Changing a nanobody against a metal-sulfur cluster assembly factor

The target was a metal-sulfur cluster assembly factor from Pallidibacillus, or possibly one domain of it.

Target sequence: MTIEDKIYEELKFVFDPEFGVSIVDLGYIYQLHVDEQYNVKITMTCISESVQIQDWLKSGVEFAVASVDGIKSVTVELVSEPKWNPSMMKKSIKNELIGIKEK

Starting nanobody, numbered sequentially: QVQLQESGGGLVQPGGSLRLSCAASGRISSRYQSSWFRQAPGKEREFVAVAQARGHNTFYADSVQGRFTVSRDDAKNTVYLQMNSLKPEDTAVYYCAITQLDDSDSTRRYWGQGTQVTVSA

Here is the predicted structure of the unmutated complex.
Amino acid sequence: MTIEDKIYEELKFVFDPEFGVSIVDLGYIYQLHVDEQYNVKITMTCISESVQIQDWLKSGVEFAVASVDGIKSVTVELVSEPKWNPSMMKKSIKNELIGIKEK
Amino acid sequence: QVQLQESGGGLVQPGGSLRLSCAASGRISSRYQSSWFRQAPGKEREFVAVAQARGHNTFYADSVQGRFTVSRDDAKNTVYLQMNSLKPEDTAVYYCAITQLDDSDSTRRYWGQGTQVTVSA
């Protein structure tokens, strides 16, 4: 597994507080870059316009990435472009959001 | 596969306290998110509180900030909502939810059946 793969595995456990869905499944992670010194830069978005929720999610992402062995630093940038839209979600999550109950 | 049972609700005077419990059974990941929602009669279900599995990250709705606290006891697979300084507007059915990844790395959210909290003089 690459270091990027390990980072994505940790990010799967960061859940949006309003939808209760992994931010990876929601399509919140736009870019992930790891340099040769293991400094990580993440570009992400968030559906909520609440600064408090945005800050809370950034902190969750920073903590998750920092938990991967060998990471030196983590920088997370919240962006509004490209604007998030439902097509960015994993297909199974769209079904859950429209009220189809999974068992 | 996962079942949640809330308890601890009841009738309480304004200004009082209640502690809700949410006992989880079945296959529970160590890395779940726990959350609480509530629904008053004739209103939509609304978010109350959430805790991520790691980092002790918590977030509360503005209406309960400073009065409600989430916690958990991993040995008992139980999540708690401590509710202090209760107001009549806190009257609702309270639902516990747990979010985790299943064996296919897909998000699954499980809901309890709810426990009634009534705050009245």

All structures and binding outcomes here were computed, and none was measured.

Our calculations indicated that Thr107→Ile, in the nanobody's CDR3, disfavored complex formation. The threonine had rested against target Phe15 and Val21 and hydrogen bonded to Asp25 and the Ser22 backbone. Isoleucine is larger and has no hydroxyl, which may explain why the mutant could not be placed reliably.

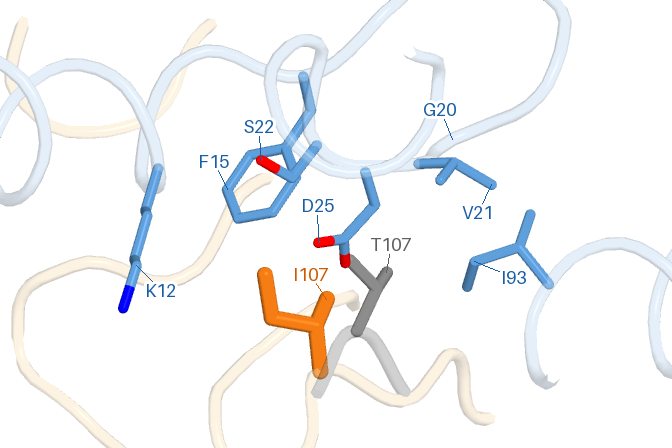
Thr107→Ile overlaid on the earlier pose, with the old side chain gray, the new one orange, and target residues including Ser22 and Asp25 blue. The close-ups each come from a single predicted structure, whose polar contacts are dashed; only those that persist from model to model count as bonds in the text.

For Phe59→Tyr in CDR2 with Arg108→Leu in CDR3, the predicted verdict was neutral. Either ring lay against target Gln52, Ile53 and Trp56, so the added hydroxyl apparently contributed little. Neither residue at 108 made a lasting contact.

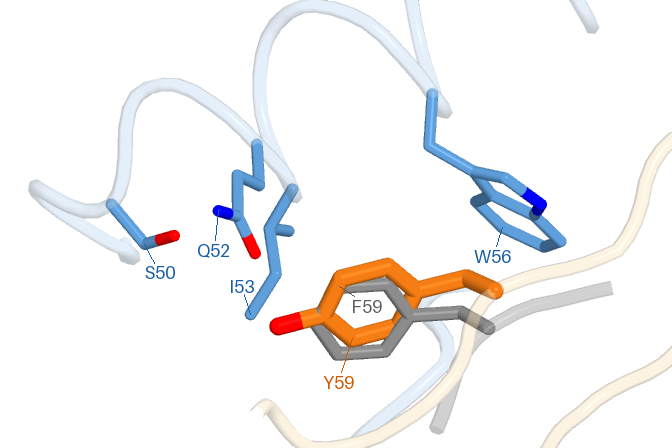
Phe59→Tyr with target Gln52, Ile53 and Trp56.

The CDR3 mutant carrying Asp105→Glu and Thr107→Arg lost predicted affinity. Asp105 had formed a salt bridge with target Lys12, and no trustworthy pose emerged to show whether glutamate kept it. Arginine may have been too long for the threonine's place, though the two effects could not be separated.

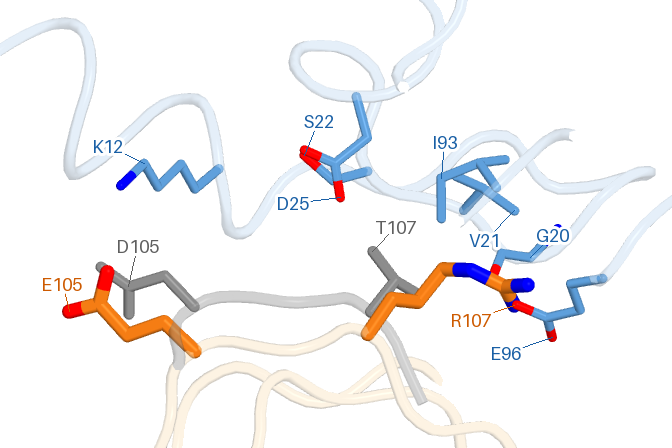
Asp105→Glu and Thr107→Arg overlaid on the earlier pose, near target Lys12, Ser22 and Asp25.

In our calculations, Asn57→Arg in CDR2 with Ser106→Gly in CDR3 left binding about the same. Arg57 stayed against target Trp56 but traded a hydrogen bond to its backbone for one to Ser59, while position 106 remained free. Small gains and losses elsewhere seemed to cancel.

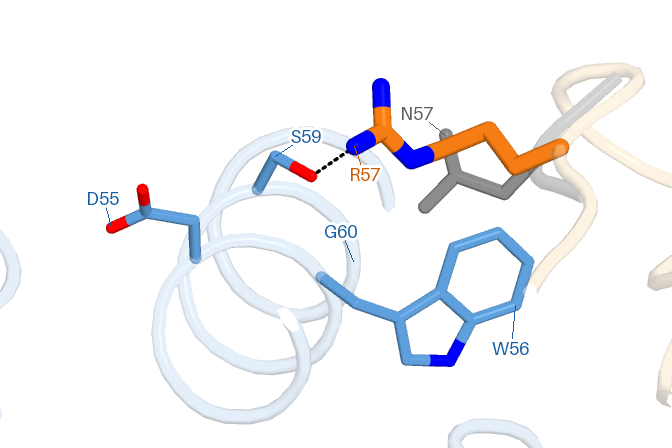
Asn57→Arg with target Trp56 and Ser59.

Looking at Gln33→Arg in CDR1 with Thr58→Val in CDR2, the prediction was unfavorable. Gln33 had touched target Phe15 and bonded to its backbone, and the backbone of Thr58 had bonded to target Trp56. A bulky charge beside Phe15 was a plausible problem, but the mutant's pose was too uncertain to tell.

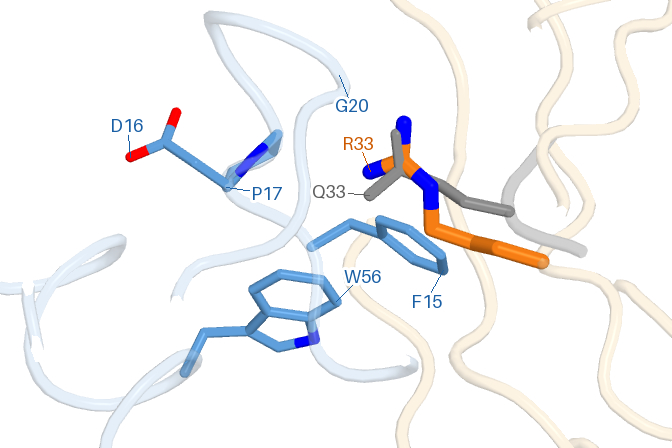
Gln33→Arg with target Phe15, Asp16 and Pro17.

Combining Arg31→His in CDR1 with Asn57→Phe gave roughly equal predicted affinity. His31 kept contact with target Phe13 but lost the salt bridge to Glu10. Phe57 gave up a hydrogen bond and spread across target Trp56, Ser59, Gly60 and Phe63, perhaps compensating.

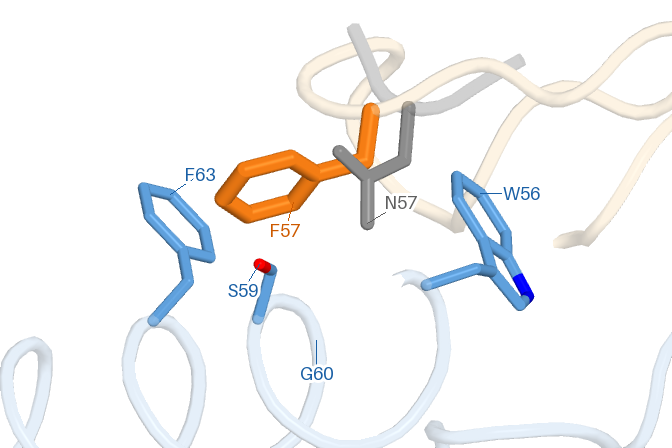
Asn57→Phe with target Trp56, Ser59, Gly60 and Phe63.

The calculations indicated that Gly55→Leu in CDR2 with Thr107→Trp weakened binding. Gly55 had only grazed target Phe63, whereas Thr107 had held the polar contacts to Ser22 and Asp25. Both replacements added bulk, and no dependable pose resulted.

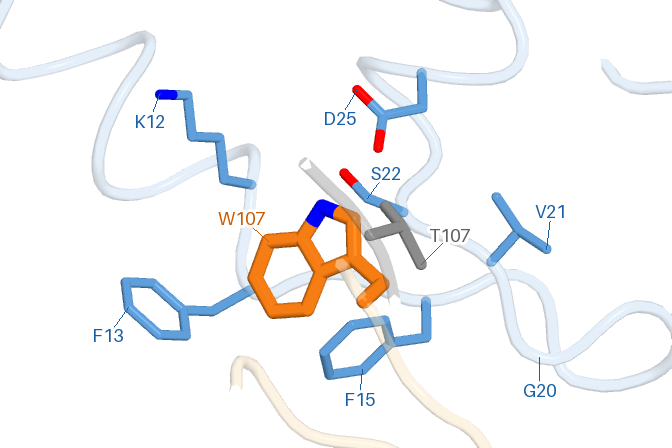
Thr107→Trp with target Val21, Ser22 and Asp25.

For Gly55→Leu alone, the computed verdict was neutral. Leucine settled against target Phe63, and nanobody Gln52 gained a bond to the target's Phe13 backbone, without evident benefit. Since leucine was tolerated, tryptophan had probably caused the previous loss.

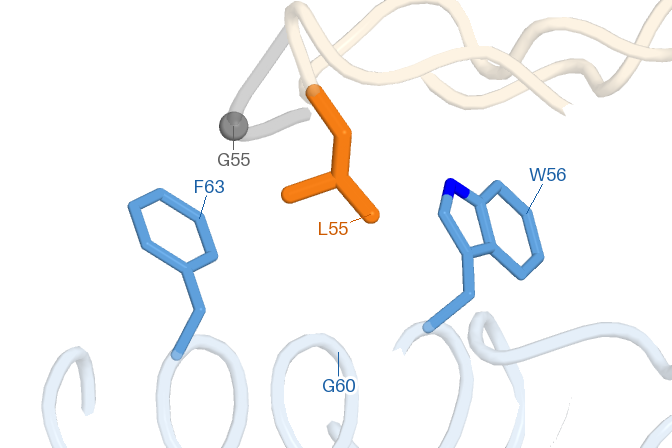
Gly55→Leu with target Trp56, Gly60 and Phe63.

Thr107→Ser brought a gain in predicted affinity. Serine lost contact with target Phe15 but stayed against Val21 and kept the bonds to Ser22 and Asp25, while neighboring Arg108 gained a salt bridge to target Glu96. The site seemed to suit a small hydroxyl-bearing residue, and this mutant became the best design so far.

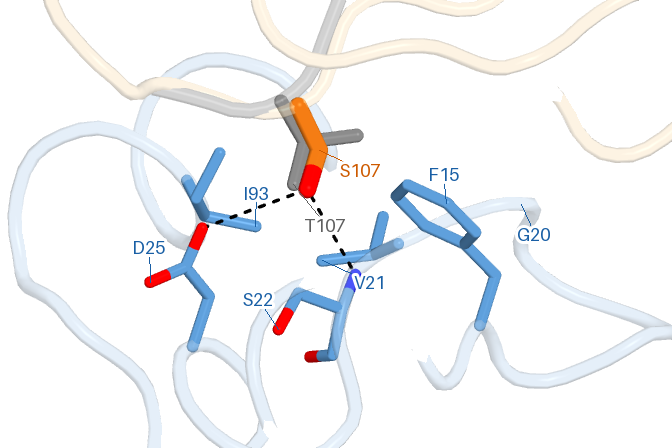
Thr107→Ser with target Val21, Ser22 and Asp25.

On that background, our calculations indicated that Arg31→Asn with Ser106→Gly disfavored the complex. Asn31 still met target Phe13 but lost the Glu10 salt bridge, Gly106 lost a faint contact with Lys90, and Ser107 let go of Asp25. Both the bridge and Ser106 had been removed in earlier neutral mutants, so neither was clearly responsible.

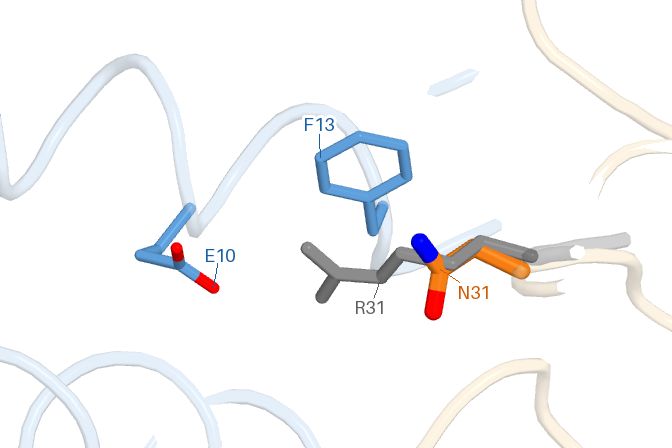
Arg31→Asn with target Glu10 and Phe13.

Looking at His56→Ser in CDR2 with Ser106→Asn, predicted binding was essentially unchanged. Nanobody position 56 had no stable partner either way. Asn106 gained a hydrogen bond to target Lys90, possibly offset by Ser107 releasing Asp25 and Arg54 leaving Phe63.

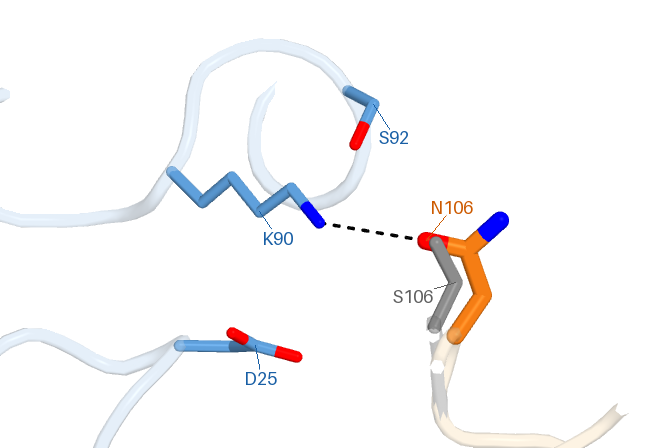
Ser106→Asn with target Asp25, Lys90 and Ser92.

The mutant with Gln52→Arg in CDR2 and Ser107→Pro showed a large loss of predicted affinity. Arg52 bonded to the target's Trp56 backbone but abandoned Val14 and the Phe15 backbone. Proline, lacking both a hydroxyl and a backbone NH, lost the bonds to target Ser22 and Asp25. The Gln33 hydrogen bond and Arg108 salt bridge also disappeared, so both loops were disturbed.

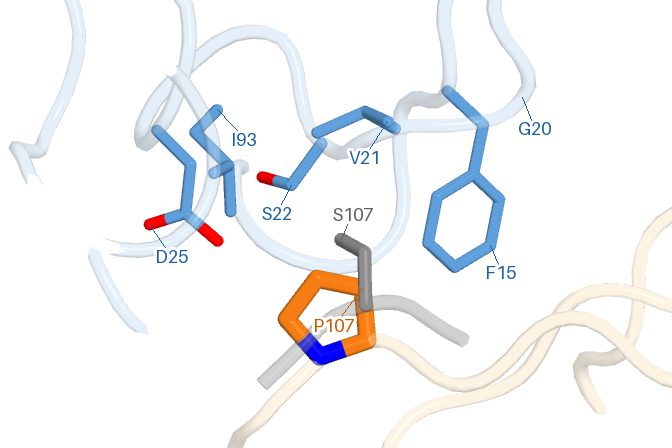
Ser107→Pro with target Val21, Ser22 and Asp25.

The calculations found Gln33→Met with Leu101→Phe, in CDR3, about neutral for binding. Methionine traded a backbone hydrogen bond for contact along target Phe15, Asp16 and Pro17. Phe101 kept leucine's partners, target Lys12, Phe13 and Phe15, and added Ser22. Elsewhere CDR3 exchanged salt bridges for hydrogen bonds, apparently evenly.

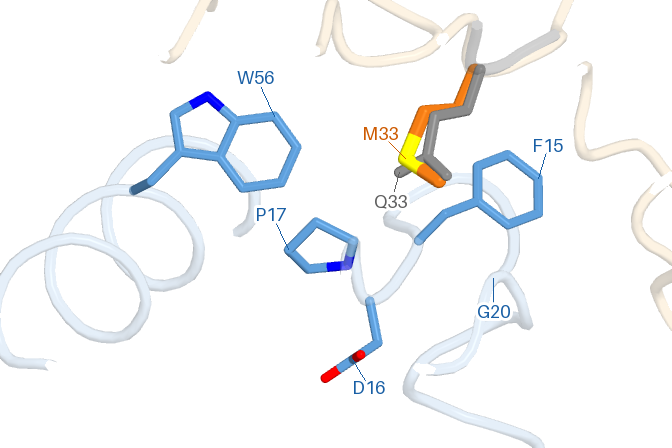
Gln33→Met with target Phe15, Asp16 and Pro17.

For Arg109→Lys in CDR3, the predicted verdict was unfavorable. In the best design so far, arginine hydrogen bonded to the backbone of target Pro17 and Glu18, whereas lysine only brushed that loop. Because the charge was preserved, the guanidinium group's reach and multiple donors were probably what mattered.

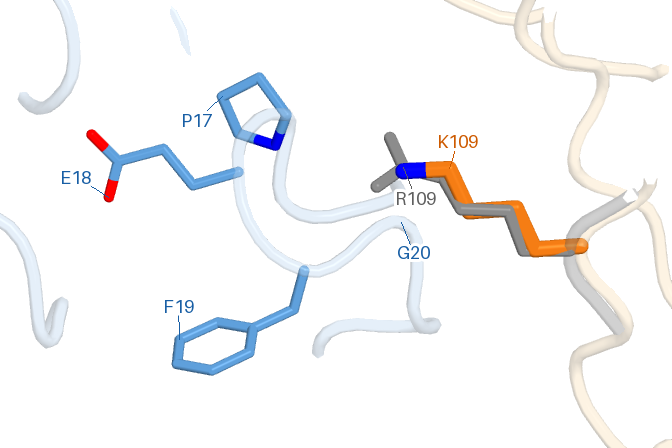
Arg109→Lys with target Pro17, Glu18, Phe19 and Gly20.

Leu101→Thr with Asp105→Leu caused a large drop in predicted affinity. Thr101 bonded to the target's Lys12 backbone but no longer covered Phe13 and Phe15. Leu105 lost the Lys12 salt bridge and made only glancing contacts. That bridge had vanished in a neutral mutant too, so uncovering the aromatic patch seemed the likelier cause.

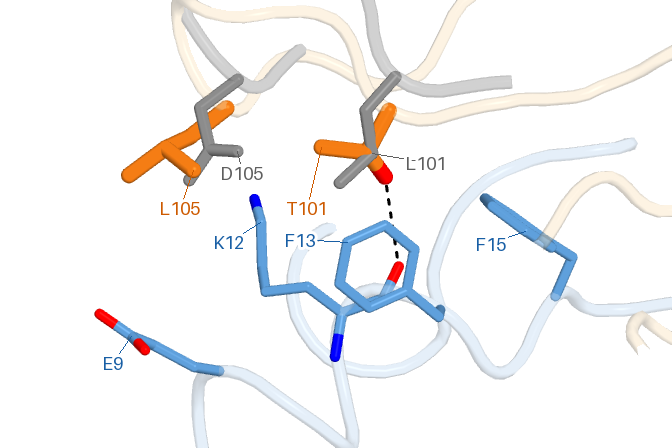
Leu101→Thr and Asp105→Leu with target Glu9, Lys12, Phe13 and Phe15.

Our calculations indicated that His56→Leu with Arg108→Lys had little effect on complex formation. Nanobody position 56 again stayed free. Lys108 lost the salt bridge to target Glu96, suggesting that this pairing was dispensable.

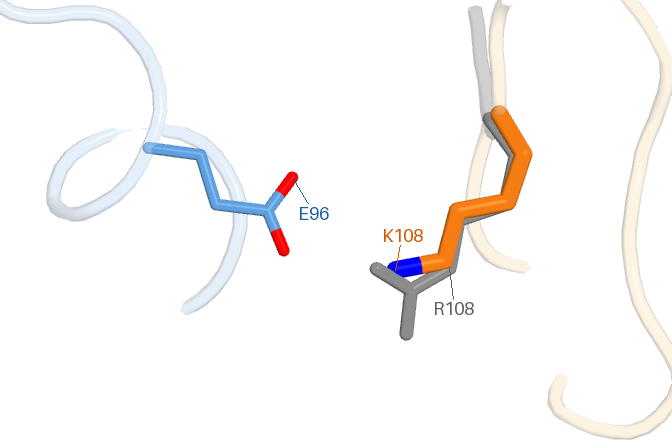
Arg108→Lys with target Glu96.

Looking at Arg54→Tyr in CDR2 with Asp105→Gly, the prediction was favorable. Arg54 had by then touched only target Phe63. Tyrosine lay among Phe13, Val14, Phe63 and Ala64 and bonded to both the side chain and backbone of Glu10, a good match for a ring tipped with a hydroxyl. Gly105 gave up the Lys12 salt bridge but also removed a negative charge near target Glu9. Either change could have helped, and both were carried forward.

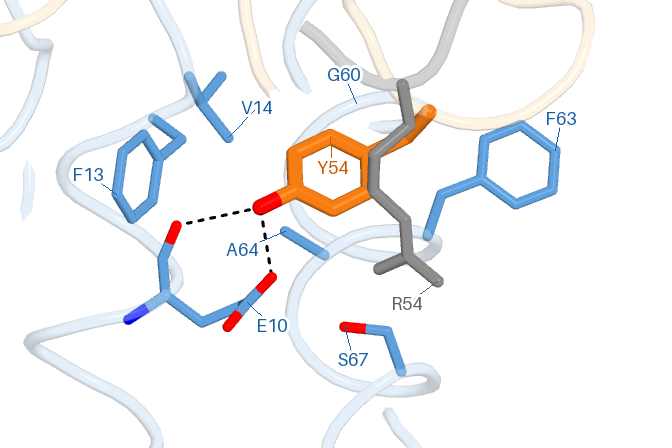
Arg54→Tyr, with the old binder overlaid on the new pose, among target Glu10, Phe13, Val14, Phe63 and Ala64.

Adding Gln52→Ser and Thr99→Ser, in CDR3, gave a gain in predicted affinity. Ser52 kept contact with target Trp56 but released Val14 and the Phe15 backbone, while neighboring Ala53 came against Phe15. Ser99 retained target Phe15 and Gly20 and added a bond to the Gly20 backbone. Smaller side chains may have let the loops seat better, though neither change was tested alone. Both were kept.

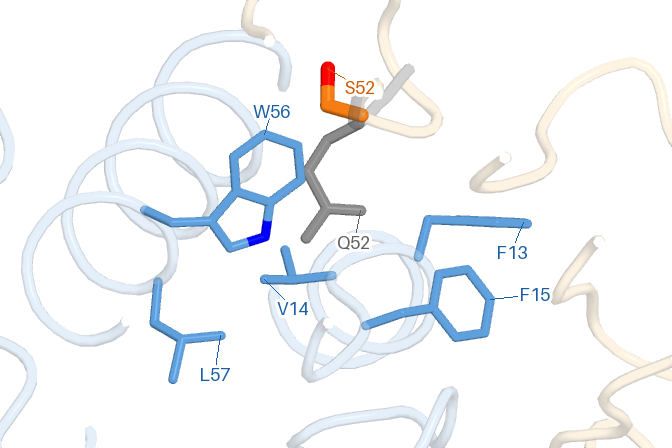
Nanobody Gln52→Ser with target Val14, Phe15 and Trp56.

That mutant was the best overall, carrying Gln52→Ser, Arg54→Tyr, Thr99→Ser, Asp105→Gly and Thr107→Ser. Its predicted binding was far better than that of the starting nanobody, with moderate confidence in the modelled interface.

Final sequence: QVQLQESGGGLVQPGGSLRLSCAASGRISSRYQSSWFRQAPGKEREFVAVASAYGHNTFYADSVQGRFTVSRDDAKNTVYLQMNSLKPEDTAVYYCAISQLDDSGSSRRYWGQGTQVTVSA

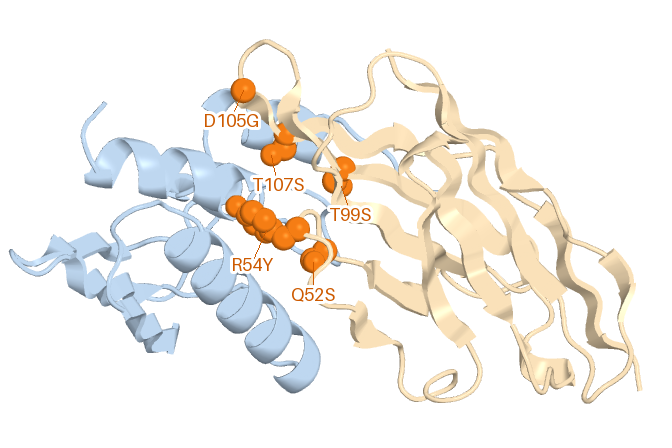
The final complex, with the target pale blue, the nanobody pale orange and the changed side chains as orange spheres.

The predictions favored covering the target's aromatic residues: leucine or phenylalanine at nanobody position 101 over Phe13 and Phe15, an aromatic ring at 59 against Trp56, and tyrosine at 54 beside Phe63 and Glu10. They favored serine at 107 for target Ser22 and Asp25, and arginine at 109 for the backbone around Glu18. The best design also kept Arg31 paired with target Glu10 and had small residues at 52, 99 and 105, although these, like Tyr54, were assessed only in paired changes.

They argued against bulky residues or proline at 107, lysine at 109 and, less certainly, a small polar residue at 101 or arginine at 33 or 52. The salt bridges from 105 and 108 appeared expendable, and extra contacts at 55 and 57 brought no clear predicted gain.